Minibinder variants against a small secreted fungal protein

The binder covered a surface made of strands, neighbouring loops and helical segments on its target, a small secreted protein from Leotiomyceta. The structures were computed, as were the outcomes drawn from comparing their interfaces; nothing was measured.

Target sequence: MRFSITSAVAVLAGLTTSASAFVMTTYSDIHCKDTVQDVNVWDSTCATWPKGFKSFKITTWGGTHQRAYFFAPGNCGNLFTAIGKGYVDSTTHDFELGGCYNFDNTAINAVASYSA

Starting minibinder, 89 residues: DALAFTRRNARSFFRILERKHRRRGLSRSELEFLLDDVRVVKRFVMHAFFEVLAGARSGELAAAVVRAAARAHRALSSLERKVERRIAQ

Predicted structure:
Amino acid sequence: MRFSITSAVAVLAGLTTSASAFVMTTYSDIHCKDTVQDVNVWDSTCATWPKGFKSFKITTWGGTHQRAYFFAPGNCGNLFTAIGKGYVDSTTHDFELGGCYNFDNTAINAVASYSA
Amino acid sequence: DALAFTRRNARSFFRILERKHRRRGLSRSELEFLLDDVRVVKRFVMHAFFEVLAGARSGELAAAVVRAAARAHRALSSLERKVERRIAQ
């Protein structure tokens, strides 16, 4: 026997309203040509890449005041060591949707996201 | 150990934020940016303590983690309120 879809949707909607993600495509070169992967970066998470990426495009903006933090080391343990950061939401955005960005040939091995 | 590391990071983050807040002549936009910094650090630090708590192997360690998290939360929340009041003036 299954629970009512309406009741289940209402409960799940209440539980998921606190989470948001932005989407980016990562590339192994600095000019966004050699795709590594598309990734959802959920709020309050740390995504890692063992070999890293050198450029990225934001393909879907995240939630209100969501910030991305980009790390050369493969961990997100200290936000103040990020080599780049910026808002990834549609209103404040520090990155143009679909624009190609890099960090001067520095490979990025971790990305974190947090909302203010 | 994980608790000591997390405590040290939280204190370091707090000192950086508190120093930024003490600067004279901060514009409204600079204060709003700082407020977002405090809120992000607050979330980051709480998640870090919860991860340490999840790995705690004794009730004594778990209690120590909770106390440290509460202390850090109070300090960061107090700073958050100070920044909010300064924006509102």

Each trial mutated the reference, meaning the best design up to that point. All mutations were in the binder.

1. For p.Leu17Val + p.His47Leu, the predicted binding outlook was negative. The mutations shortened an aliphatic side chain in helix 1 and replaced a polar ring in helix 2 with a hydrophobic group. Neither the start nor the variant could be placed reliably on the target, so contacts offered no explanation.

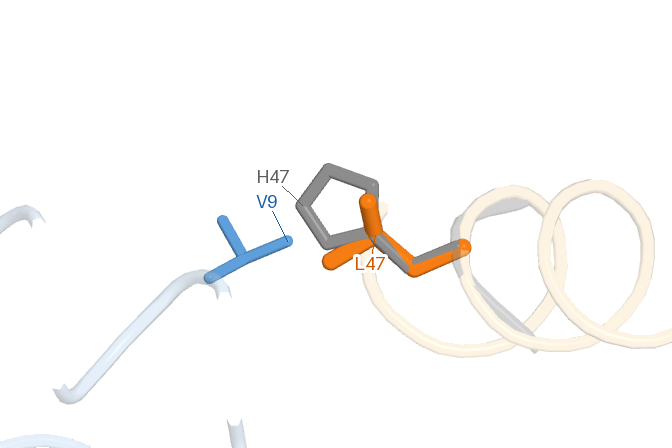
Binder p.His47Leu near target Val9, with the old binder laid onto the new pose (old side chain gray, new orange, target residues blue). Dashes in these pictures mark polar contacts in a single prediction; only those that persist from model to model count as bonds in the text.

2. Introduced into the reference, p.Leu17Ile + p.His47Tyr produced essentially no change in predicted binding. Position 17 stayed aliphatic and position 47 took a larger ring, but the binder's placement was still uncertain. The start remained the reference.

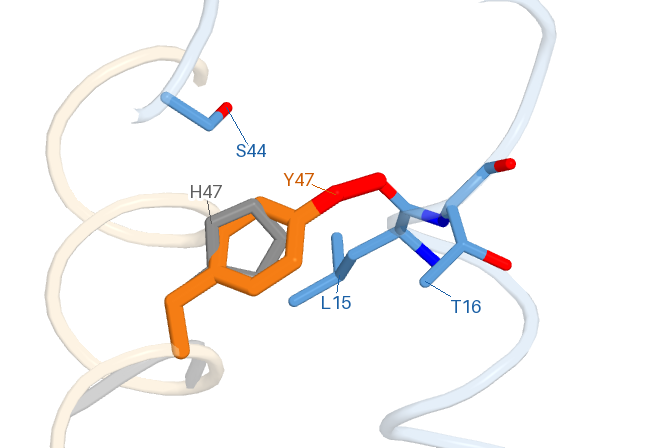
Binder p.His47Tyr near target Leu15, Thr16 and Ser44, with the old binder laid onto the new pose.

3. The predicted affinity for p.Phe5Glu + p.Phe13Gln was greatly improved. Two aromatic residues of helix 1 became polar, and a defined pose emerged. Binder Gln13 lay against target Asn78 and Phe80 and hydrogen-bonded to the backbone of target Leu79, while binder Glu5 made no consistent contact. An amide can satisfy a backbone group as a phenyl ring cannot, which may have helped, although neither mutation was tested alone. This variant became the reference.

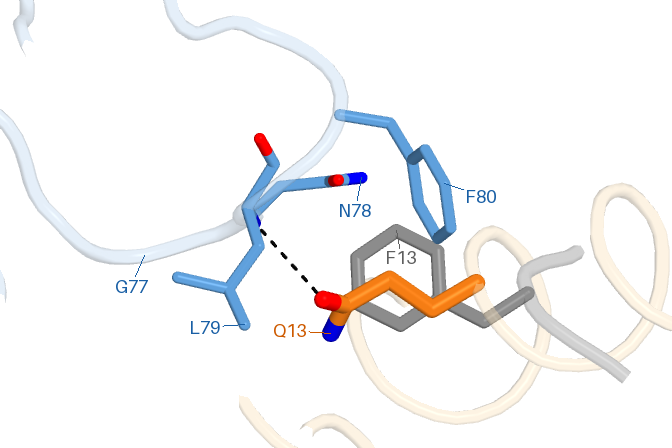
Binder p.Phe13Gln beside target Gly77, Asn78, Leu79 and Phe80.

4. For p.Gln13Tyr + p.Phe33Trp, the computed call was much weaker binding than the reference. Binder Tyr13 still touched target Asn78 and Phe80, but its hydrogen bond went to the backbone of Gly77 instead of Leu79. Binder Asn9 and Ser12 lost their bonds to target Gly77 and Asn78, suggesting that the ring disturbed a polar network. In helix 2, Trp33 kept the old contacts with target Arg67 and Tyr87 and added packing against the arginine.

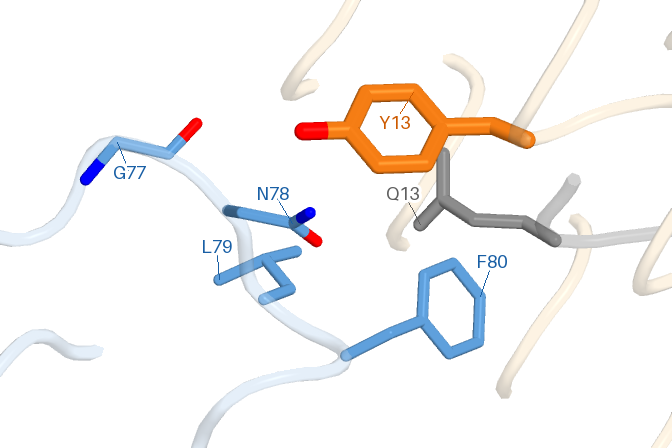
Binder p.Gln13Tyr beside target Gly77, Asn78, Leu79 and Phe80.

5. The p.Gln13Met + p.Leu17Lys variant was set against the reference, and its modelled binding was far inferior. Both original helix 1 residues had rested on target Phe80, whereas the variant had no dependable pose. Methionine lacks glutamine's amide, and lysine brought charge to a hydrophobic contact; either could have been responsible.

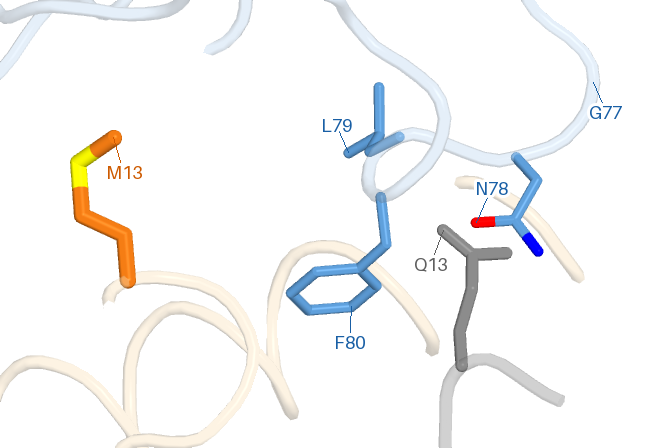
Binder p.Gln13Met, overlaid on the earlier pose, with target Gly77, Asn78, Leu79 and Phe80.

6. For p.Asp37His + p.Phe50Tyr, the predicted binding outlook was strongly negative. In helix 2, Asp37 had formed salt bridges with target Arg67 and Lys85, while binder Phe50 had no regular partner. The variant could not be positioned with confidence. Removing an acid near two basic residues was one plausible cost.

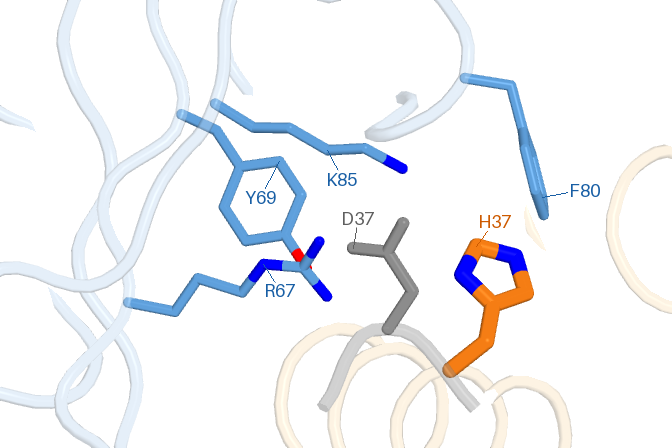
Binder p.Asp37His with target Arg67, Tyr69, Phe80 and Lys85.

7. Introduced into the reference, p.Asp37Ile + p.Phe50Tyr produced a large loss in predicted binding. A hydrophobic side chain replaced the acid facing target Arg67 and Lys85, and the pose again became uncertain. Because this trial and the previous one shared binder Tyr50, the missing charge could not be separated from the added hydroxyl.

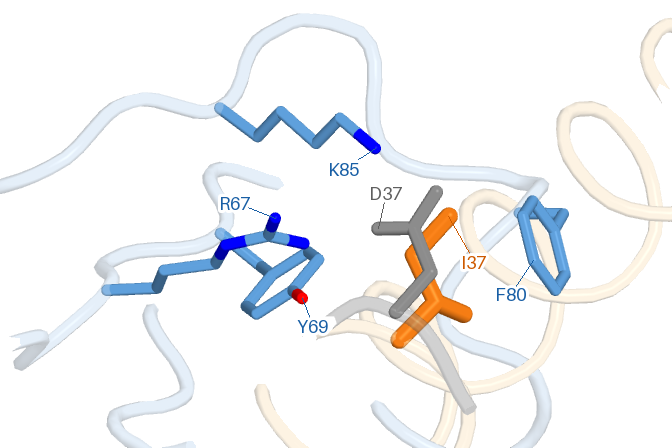
Binder p.Asp37Ile, overlaid on the earlier pose, with target Arg67, Tyr69, Phe80 and Lys85.

8. The expected affinity for p.Val41Ala + p.Glu51Met was severely compromised. Binder Val41, in helix 2, had packed against target Phe80, and the shorter alanine did not hold that contact. Binder position 51 had no lasting contact in either form. Reduced hydrophobic cover of the target's ring seemed the likelier cause, despite a new contact between binder Phe50 and target Leu12.

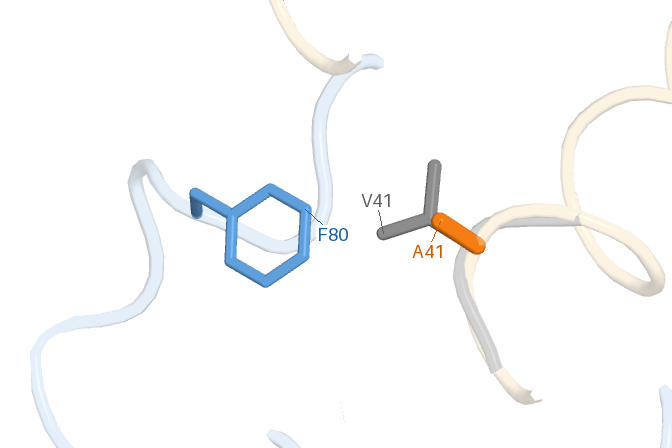
Binder p.Val41Ala near target Phe80, with the old binder laid onto the new pose.

9. For p.Leu17Tyr + p.Phe44Tyr, the computed call was greatly weakened binding. Binder Leu17 had touched target Phe80, and binder Phe44, in helix 2, had nestled among target Cys76, Gly77, Asn78, Leu79 and Tyr114. Both replacements were larger and might have crowded these sites, but there was no trustworthy pose to confirm it.

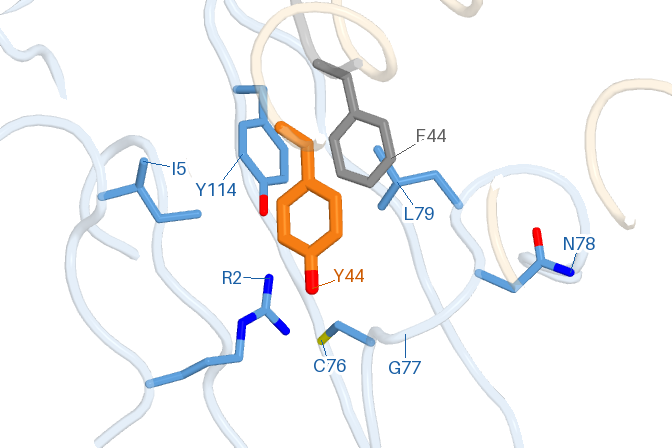
Binder p.Phe44Tyr with target Arg2, Ile5, Cys76, Gly77, Asn78, Leu79 and Tyr114.

10. Set against the reference, p.Gln13Ala + p.Arg43His was far inferior in predicted binding. Binder Ala13 reached only target Phe80, losing the Asn78 contact and the Leu79 hydrogen bond. In helix 2, Arg43 had formed a salt bridge with target Asp43, hydrogen-bonded to target Ser44 and Ser115, and leaned on target Tyr114. Histidine retained only the bond to the Ser115 backbone. Binder Ser12 also lost its bond to target Asn78, so thinner polar contacts on both helices probably contributed.

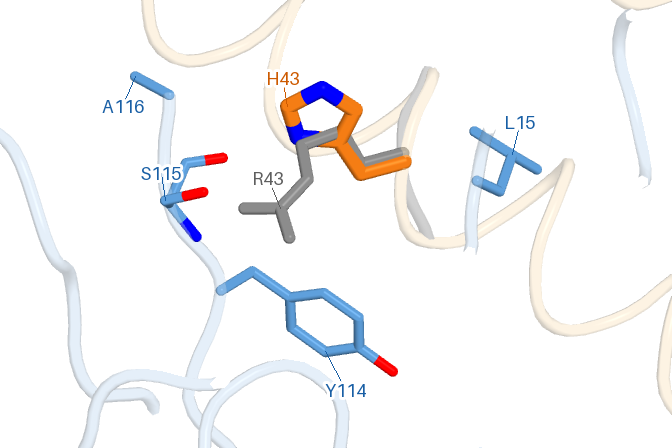
Binder p.Arg43His near target Leu15, Tyr114, Ser115 and Ala116, with the old binder laid onto the new pose.

11. For p.Lys20Glu + p.Ala48Leu, the modelled binding outlook was strongly negative. Binder Lys20, in helix 1, had sat near the like charge of target Lys85, so an acid looked chemically reasonable. Binder Ala48, in helix 2, had made no consistent contact. The variant lacked a reliable pose, and the earlier contacts did not explain why.

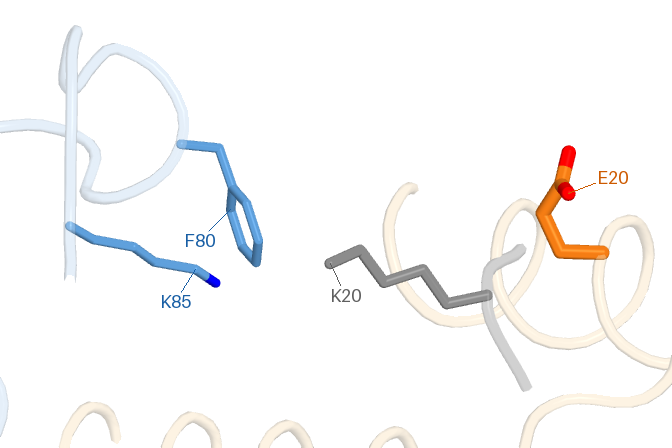
Binder p.Lys20Glu, overlaid on the earlier pose, with target Phe80 and Lys85.

12. Introduced into the reference, p.Val40Leu + p.Phe50Gly produced a large drop in predicted binding. In helix 2, Val40 had fitted against target Tyr69, Tyr114 and Ala116. Leucine exchanged Tyr69 for target Arg67 and Ser115, and binder Asp37 lost its salt bridge to target Lys85. Binder Gly50 only grazed target Leu12. The larger leucine may have disturbed the fit, or glycine may have destabilised the helix.

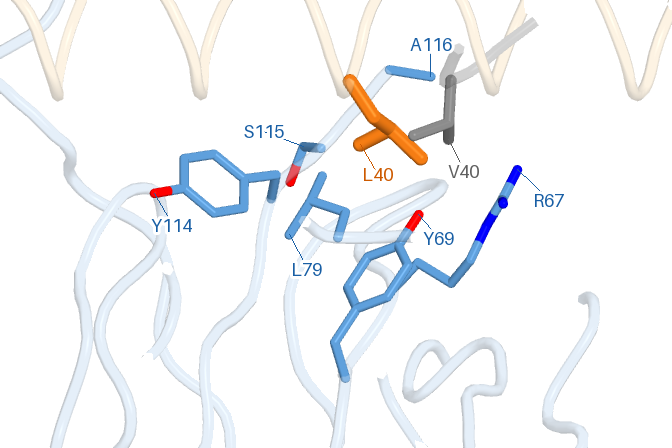
Binder p.Val40Leu with target Arg67, Tyr69, Leu79, Tyr114, Ser115 and Ala116.

13. The computed affinity for p.Gln13Phe + p.Asp37Glu was heavily compromised. Binder Phe13 preserved the packing against target Asn78 and Phe80 but not the backbone hydrogen bond. As with tyrosine there, binder Asn9 and Ser12 lost their bonds, again suggesting that a ring suited this network poorly. Binder Glu37 kept the salt bridge to target Lys85, lost the one to Arg67 and touched Phe80.

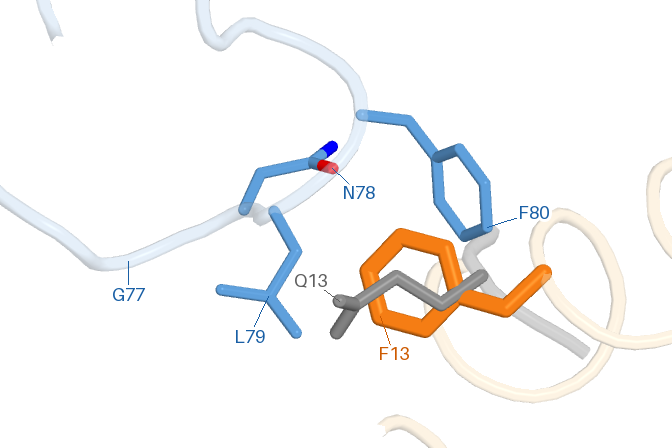
Binder p.Gln13Phe beside target Gly77, Asn78, Leu79 and Phe80.

14. For p.Asp37Glu + p.Phe44His, the computed call was improved binding relative to the reference. Binder His44 stayed against target Gly77, Leu79 and Tyr114, gave up packing against Cys76 and Asn78, and gained a hydrogen bond to the Cys76 backbone. A smaller, polar ring plausibly suited that loop. Binder Glu37 only brushed target Arg67, Phe80 and Lys85, so firm salt bridges appeared dispensable here. Neither mutation was isolated, and both entered the new reference.

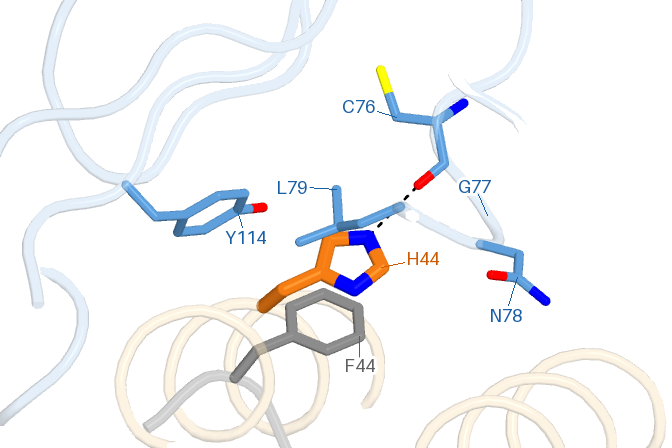
Binder p.Phe44His with target Cys76, Gly77, Asn78, Leu79 and Tyr114.

15. Compared with the reference, p.Asn9Gly + p.Asp36Glu was far inferior in modelled binding. In helix 1, glycine lost the packing and hydrogen bond that Asn9 had made with target Gly77. In helix 2, Glu36 still touched target Ala116 but lost aspartate's hydrogen bond and packing with target Tyr87. Binder Phe33 and Arg39 also lost their packing against target Tyr87 and Ala116, respectively. Either mutation could have accounted for the decline.

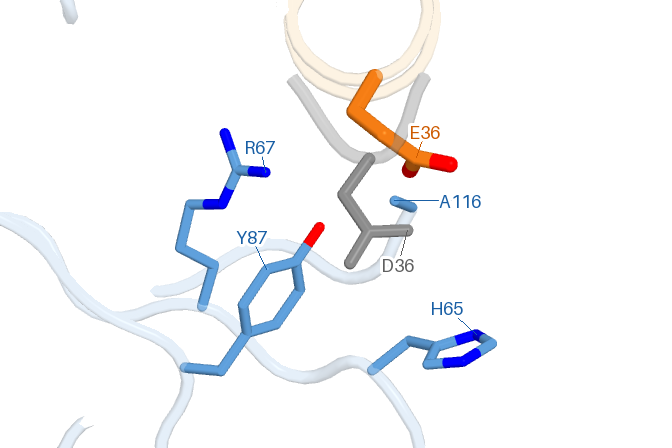
Binder p.Asp36Glu with target His65, Arg67, Tyr87 and Ala116.

16. For p.Asp36Lys + p.Ser58Arg, the predicted binding outlook was strongly negative. Like glutamate, binder Lys36 kept target Ala116 and lost Tyr87. Binder Phe33 no longer rested on target Arg67 or Tyr87, nor binder Arg39 on target Ala116. Position 58, in a binder loop, had no stable contact before or after. Similar losses with opposite charges suggested that aspartate's short reach mattered at position 36.

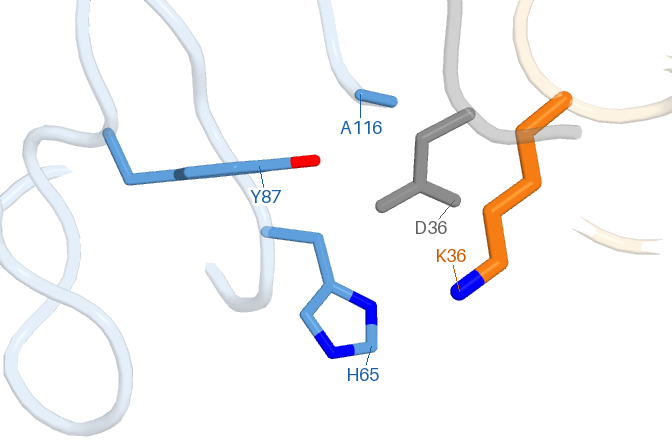
Binder p.Asp36Lys with target His65, Tyr87 and Ala116.

The best design overall came from trial 14 and carried p.Phe5Glu + p.Phe13Gln + p.Asp37Glu + p.Phe44His. Its predicted binding ranked far above the start's, and its interface was modelled with confidence.

Final sequence: DALAETRRNARSQFRILERKHRRRGLSRSELEFLLDEVRVVKRHVMHAFFEVLAGARSGELAAAVVRAAARAHRALSSLERKVERRIAQ

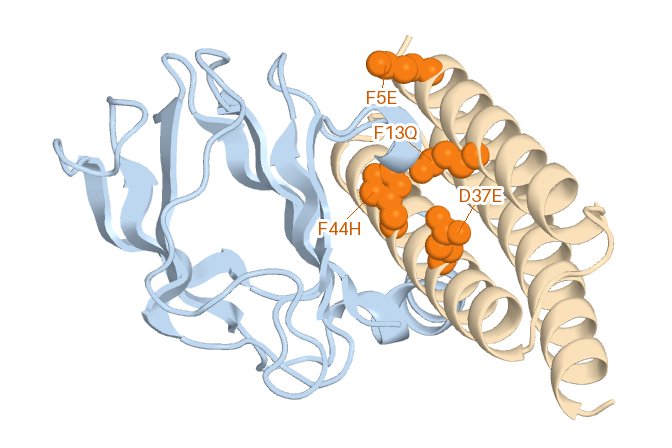
The final complex, with the target pale blue, the binder pale orange and side chains that differ from the start as orange spheres.

Since mutations came in pairs, the preferences at single positions remained inferences. Along target Cys76 to Leu79, the predictions favored hydrogen-bonding side chains of modest size: binder Asn9, Ser12, Gln13 and His44. Around target Phe80 they favored aliphatic cover from binder Leu17 and Val41, alongside the untested Ile16. On the target's strands and C-terminus, they favored a compact binder Val40, a short Asp36 and an aromatic Phe33 facing target Tyr87, and a long, basic binder Arg43. Binder His47 bonded to target Ser44 and Tyr114, while binder Met46, Phe50 and Val66 gave hydrophobic contact with target Ala8, Leu12 and Leu15.

The predictions also favored keeping an acid at binder position 37, even without firm salt bridges. They disfavored variants with aromatic or nonpolar residues at 13, lysine or tyrosine at 17, longer side chains at 36 or 40, alanine at 41, tyrosine at 44, or glycine in the contacting helices.